Designing a minibinder against a YlxR domain-containing protein

How does a small helical protein grip a surface made largely of loops and rich in positive charge? The site considered here, on a YlxR domain-containing protein from an Actinomycetes bacterium, mixes long, flexible arginines with aromatic rings and with glycines that leave the backbone accessible. A binder must accommodate all three, and replace the water it displaces from polar groups.

The target sequence is: MPIPIRSCIACRKRENYSELLRVVRVGNQVLPDEDHRKFGRGAWLHRNCFDLAKERRSFQRAFRTDESLSMEPLEKFLNN

The starting binder, 79 residues long, is: QNPSLNEAVEMNKDKLSPEAKRYLKIFGELGVRMDGDEEFADAYEEKAKEIARLLQEGKFDEAFKVLSSFVNKNIHILQ

Predicted complex (target, then binder):
Amino acid sequence: MPIPIRSCIACRKRENYSELLRVVRVGNQVLPDEDHRKFGRGAWLHRNCFDLAKERRSFQRAFRTDESLSMEPLEKFLNN
Amino acid sequence: QNPSLNEAVEMNKDKLSPEAKRYLKIFGELGVRMDGDEEFADAYEEKAKEIARLLQEGKFDEAFKVLSSFVNKNIHILQ
């Protein structure tokens, strides 16, 4: 089975998905999904593209929502 | 007050059979494989909400039927 290719939602560069962090929207929160076990619509980004993703509203676009999303769980994960 | 499937599974993990856990793993794998496919994502989210509701209501046999039906219909995607 070929390794899936995904685009970073912020910079849009195509990578083997092993180079990206999967994140999942749960309610109005964006959660990291490092082990690919979270159920839901996923988006993929470089760990160092978090600020760019916020600047470009990449999470809202990826999850197809105008709703306010809390990035606090993802931000805490990335700052550890 | 609608728990996510992630929350419903965590709250009920000790009540789930090994077979249900195997099917949930495959359900998760389908979601990851089909990230970016909007039509699949809409159907997937609908089923995840239904399964979560049934788990919250303690209807484990019904939840398993919904889960296994969706997985069996779509498992070819992983092959």

All structures and outcomes here come from computation, and no affinity has been measured. Each round tests a mutation in the parent sequence, meaning the best design so far.

Round 1 changes binder Asp35 to Glu. This loop aspartate forms a salt bridge with target Arg22, and both touches and hydrogen-bonds to Trp44 and the Gly42 backbone. Relative to the parent sequence, the mutant is predicted to bind far worse. Glutamate keeps the salt bridge and both hydrogen bonds but loses the close packing, while binder Val9 and Glu38 lose contacts elsewhere. The extra methylene may preserve the polar bonds at the cost of the surrounding fit.

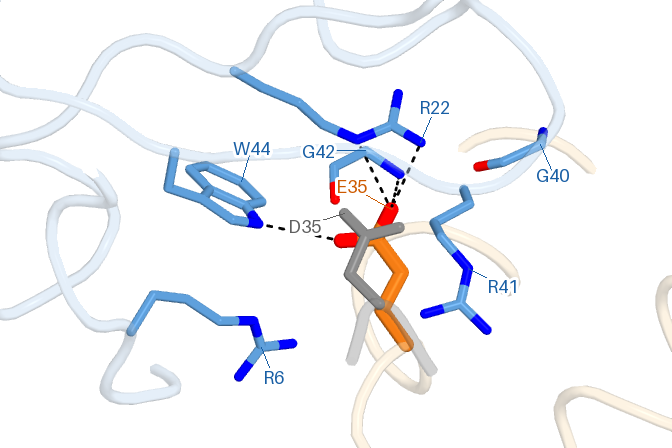
Binder Asp35 to Glu, with the old side chain gray, the new one orange and target residues, including Arg22, Gly42 and Trp44, blue. Throughout, dashed lines are the polar contacts of just the one model drawn; the text counts only contacts that most of the models share.

Round 2 changes Ser4 to Val, in a binder loop where the serine only grazes target Val26. Incorporating valine is expected to reduce affinity sharply. It finds no lasting partner, binder Arg33 shifts from target Met1 to Pro4, and binder Glu38 leaves target Arg64. These changes hardly explain so large a loss. Serine often caps the start of a helix, so its role may be structural.

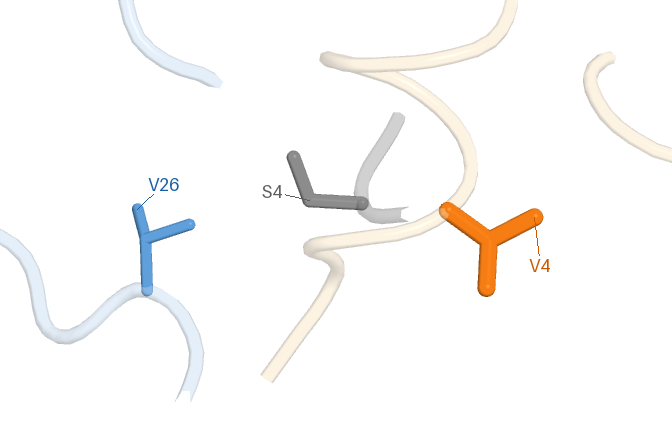
Binder Ser4 to Val, shown with target Val26.

Round 3 changes Asp35 to Gly, removing the side chain that reaches target Arg22, Gly42 and Trp44. With glycine, the modelled complex seems much more loosely bound. The residue merely brushes target Arg6, and the former contacts are gone. Losing the carboxylate probably matters, and a more flexible loop may add to the cost.

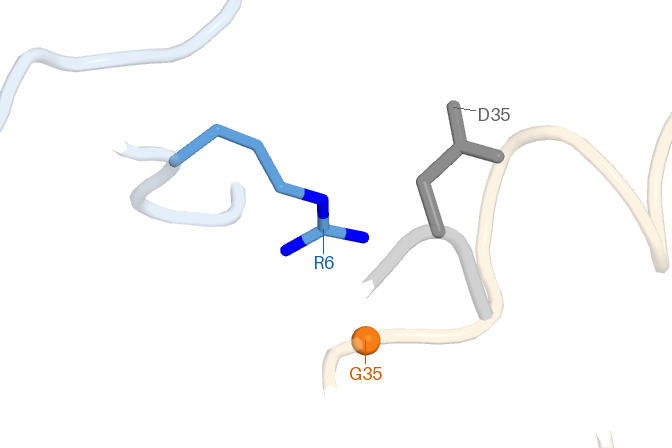
Binder Asp35 to Gly near target Arg6, with the old binder laid onto the new pose.

Round 4 changes Asp35 to Trp, putting a large ring system in place of the acid that pairs with target Arg22. The prediction is a far looser binder than the parent sequence. Tryptophan rests against target Arg6 and retains none of the aspartate's bonds. An aromatic face can suit arginine, but that contact apparently cannot replace a compact polar network.

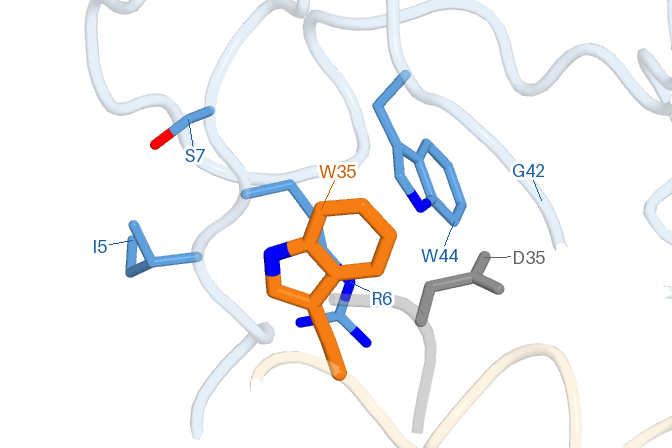
Binder Asp35 to Trp near target Arg6, Gly42 and Trp44, with the old binder laid onto the new pose.

Round 5 changes Glu45 to Lys in the binder's third helix, where the glutamate lies along target Arg41 and forms a salt bridge with it. In the model, this variant binds far worse than the parent sequence. Lysine makes no steady target contact, and binder Asp42 also loses its bridge to Arg41. Reversing the charge probably disturbs the whole acidic cluster around that arginine.

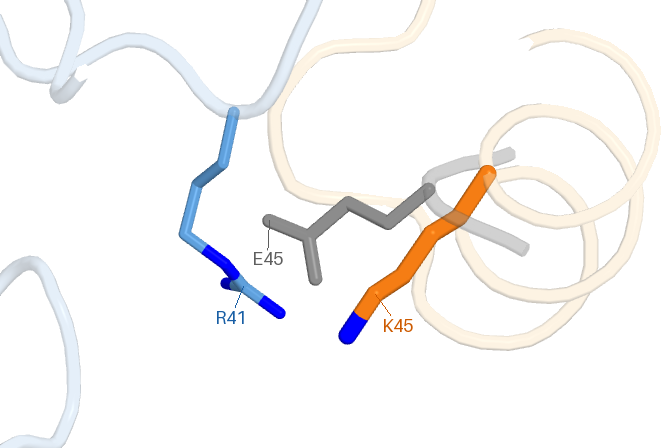
Binder Glu45 to Lys, shown with target Arg41.

Round 6 changes Leu24 to Trp in the second helix. The leucine is one of several binder residues surrounding target Phe39. This substitution is predicted to lower affinity greatly. Tryptophan still touches Phe39, and binder Asp42 even gains a salt bridge to target Arg64, so the contacts do not account for the result. The indole may simply be too bulky here.

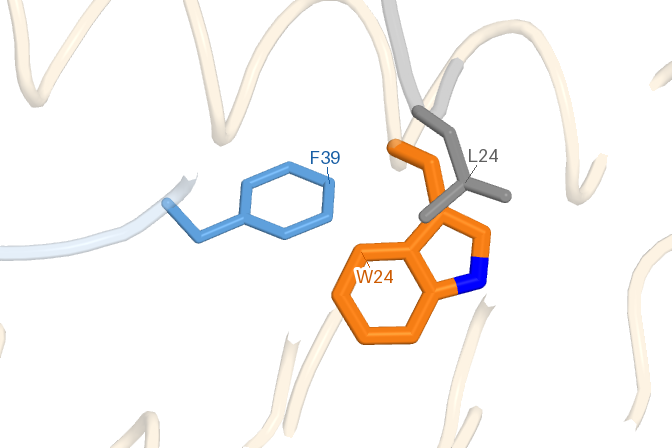
Binder Leu24 to Trp, shown with target Phe39.

Round 7 changes Leu24 to Phe, trying a smaller aromatic group where leucine meets target Phe39. The computed complex seems about as tightly bound as before. Phenylalanine maintains the same contact, suggesting that a single ring fits but offers no particular advantage. The parent sequence keeps its leucine.

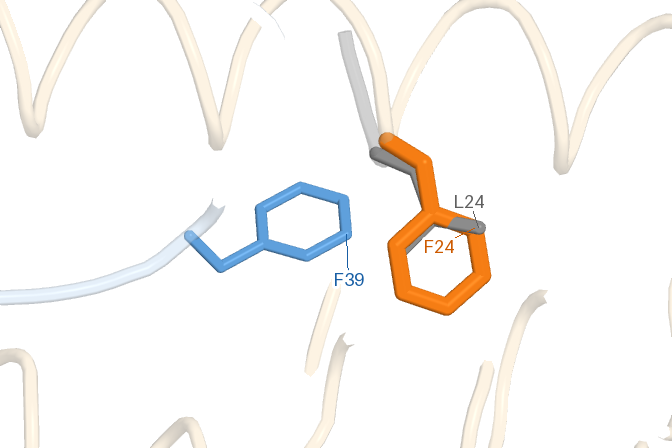
Binder Leu24 to Phe, shown with target Phe39.

Round 8 changes Asn6 to Gln in the first helix. The asparagine touches target Lys38 and Phe39 and hydrogen-bonds to the Phe39 backbone. Glutamine is expected to make the binder looser. It preserves all these interactions, yet binder Val9 loses contact with Phe39. Perhaps the longer amide can keep its bond only by easing the helix away from the ring.

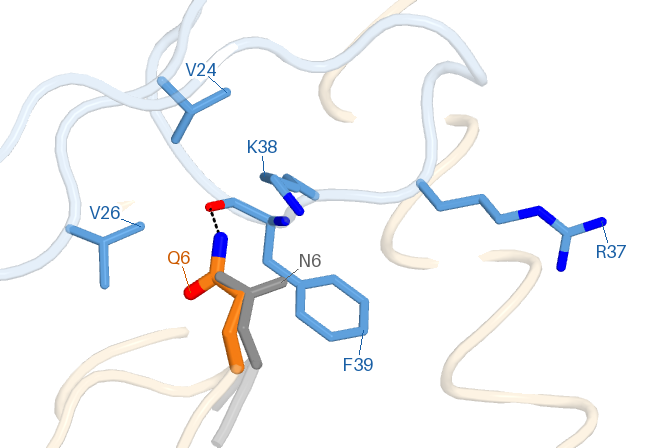
Binder Asn6 to Gln, shown with target residues including Lys38 and Phe39.

Round 9 changes Asp35 to Tyr, again replacing the partner of target Arg22, Gly42 and Trp44. Relative to the parent sequence, predicted binding is worse. Tyrosine contacts target Arg6 and Trp44 and hydrogen-bonds to the Ser7 backbone. These interactions may explain why the penalty is smaller than with tryptophan, although they seem not to repay the loss of the original network.

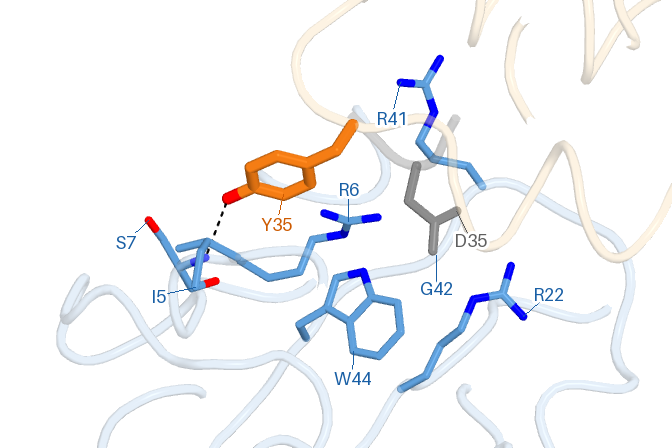
Binder Asp35 to Tyr, shown with target residues including Arg6, Ser7, Arg22 and Trp44.

Round 10 changes Asn6 to Trp, replacing the amide that lies against target Lys38 and bonds to the Phe39 backbone. Incorporating tryptophan is predicted to reduce affinity substantially. Of those contacts only the one with Lys38 survives, and binder Val9 again parts from Phe39. Both larger side chains thus appear to disturb the packing, and this one also forfeits the hydrogen bond.

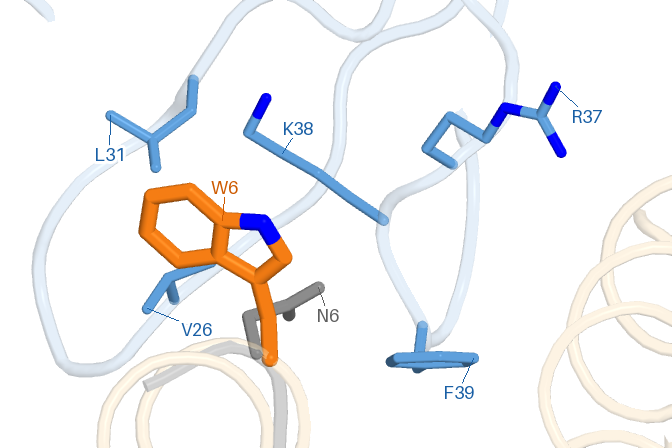
Binder Asn6 to Trp, shown with target residues including Val26, Lys38 and Phe39.

Round 11 changes Gly28 to Ala in the second helix, where the glycine makes only glancing contact with target Phe39. With alanine, the modelled complex seems more tightly bound. The new methyl group meets target Arg37 and Phe39, and binder Asn6 gains contact with target Val26, although binder Glu38 leaves target Arg64. Alanine probably fills a small gap, and it also favors a helix more than glycine does. This design becomes the parent sequence.

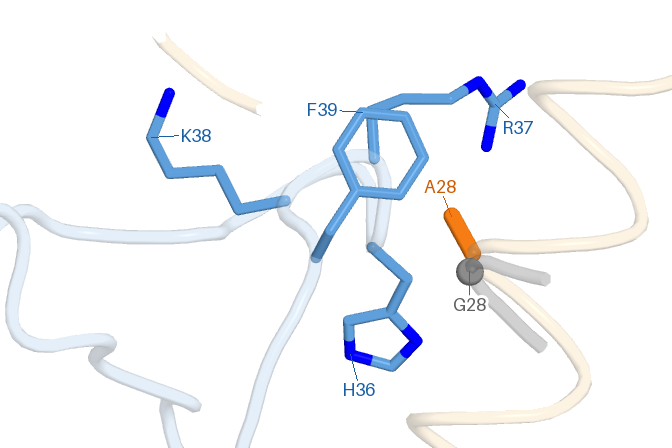
Binder Gly28 to Ala, shown with target His36, Arg37, Lys38 and Phe39.

Round 12 changes Asp35 to Asn, keeping the shape but not the charge of the residue linked to target Arg22, Gly42 and Trp44. The mutation is computed to give a much looser binder. Asparagine touches only target Arg6, and new contacts from binder Met34 and Tyr44 evidently do not compensate. Since glutamate has the charge and asparagine the size, aspartate seems to be favored for combining them.

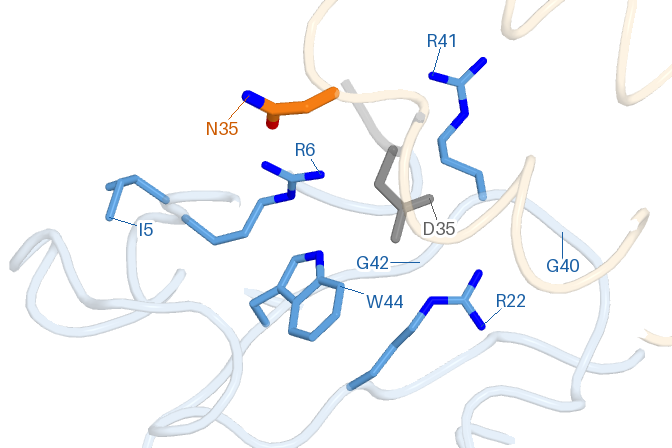
Binder Asp35 to Asn, shown with target residues including Arg6, Arg22, Gly42 and Trp44.

Round 13 changes Ala41 to Met in the third helix, where the alanine touches target Arg41. Compared with the parent sequence, the mutant is predicted to bind better. Methionine reaches both target Gly40 and Arg41, plausibly because its flexible chain can follow the loop's surface. Binder Asp35 also rearranges, gaining contact with Arg41 while giving up its Arg22 salt bridge, its Trp44 hydrogen bond and its close fit against Gly42. Those interactions therefore appear negotiable. The design carrying Ala28 and Met41 becomes the parent sequence.

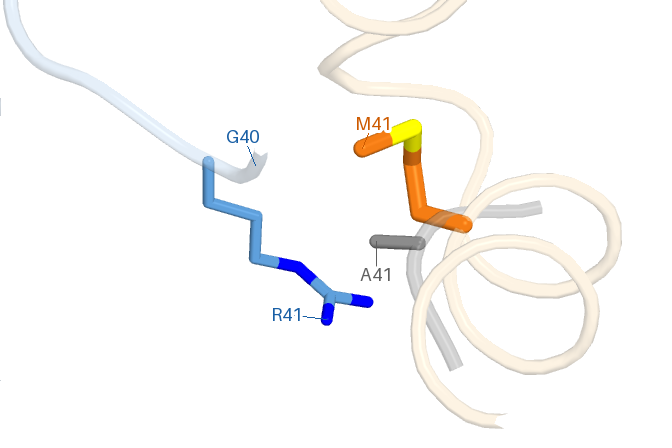
Binder Ala41 to Met, shown with target Gly40 and Arg41.

Round 14 changes Leu78 to Met in the fourth helix, where the leucine scarcely reaches target Met1. This exchange is expected to leave affinity essentially unaltered. Methionine has no persistent target contact, as might be anticipated for a conservative swap at the edge of the interface. It is not carried forward.

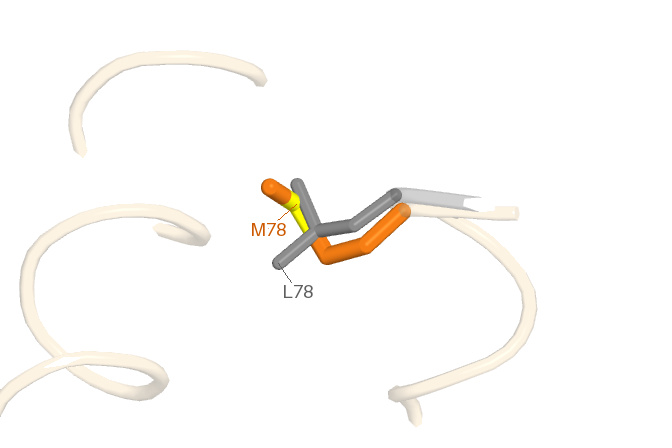
Binder Leu78 to Met, with no target residue close enough to be drawn.

Round 15 changes Met41 to Leu, replacing the side chain that spans target Gly40 and Arg41. With leucine, the predicted complex seems more loosely bound. Like alanine, leucine touches Arg41 without Gly40, which suggests that methionine's unbranched reach matters more than greasiness alone. Binder Asp35 recovers its bonds to target Arg22 and Trp44, but loses its contact with Arg41 and a backbone hydrogen bond to Arg6. Restoring a salt bridge does not guarantee a better design, and Met41 stays.

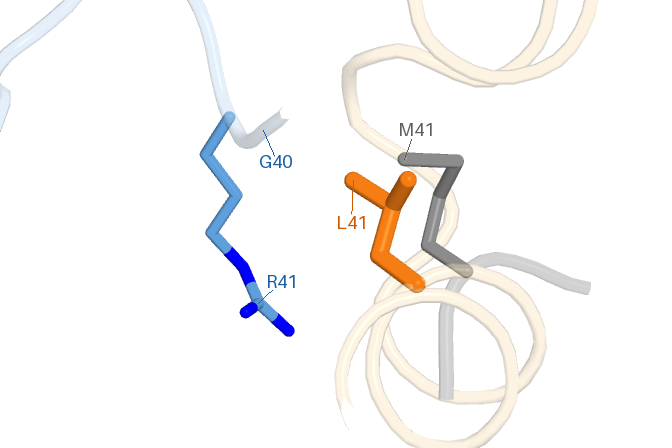
Binder Met41 to Leu, shown with target Gly40 and Arg41.

Round 16 changes Leu24 to Ala, shortening a side chain that borders target Phe39. By prediction, this makes the binder neither appreciably tighter nor looser. Even alanine remains in touch with the ring. The position seems to accept a range of nonpolar sizes, up to a limit that tryptophan exceeds. Leucine is retained.

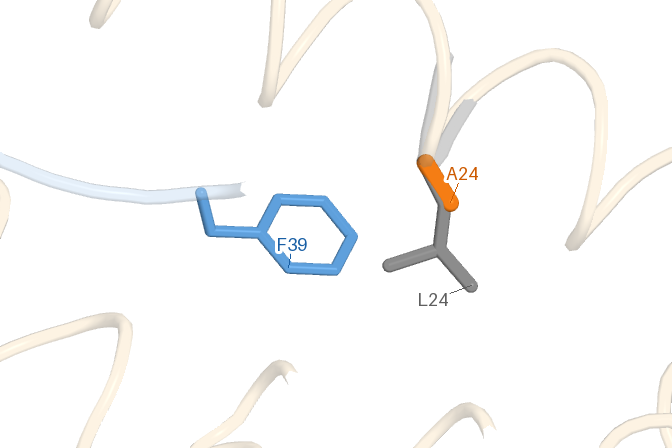
Binder Leu24 to Ala, shown with target Phe39.

The best design overall carries Gly28 to Ala and Ala41 to Met. It has a confidently modelled interface and is predicted to bind far better than the starting binder.

Its sequence is: QNPSLNEAVEMNKDKLSPEAKRYLKIFAELGVRMDGDEEFMDAYEEKAKEIARLLQEGKFDEAFKVLSSFVNKNIHILQ

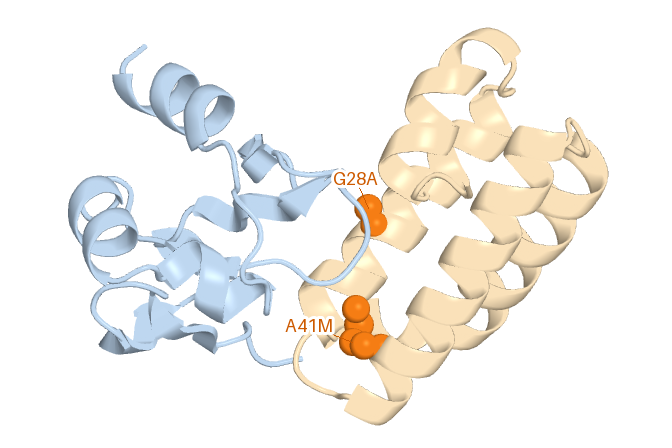
The final complex, with the target pale blue, the binder pale orange and the side chains that differ from the start shown as orange spheres.

The predictions favor a close nonpolar enclosure for target Phe39, built from binder Leu5, Val9, Leu24, Phe27 and Ala28, with the short amide of Asn6 bonding to its backbone. Around target Arg41 they favor acids, supplied by binder Glu38, Asp42 and Glu45, together with a long, flexible Met41 that also covers target Gly40. Binder Val32 and Arg33 make backbone hydrogen bonds to target Arg6, and Val32 also contacts Tyr17, Arg22, His36 and Trp44, though neither binder position was varied.

At binder position 35, aspartate is preferred to every alternative tried, even though its partners can shift, and at position 4 serine is preferred to valine. The changes to avoid are a positive charge at 45, larger side chains at 6, tryptophan at 24 and leucine in place of Met41. The predicted gains come from adding well-fitted nonpolar surface where small residues face the target's loop from Arg37 to Arg41.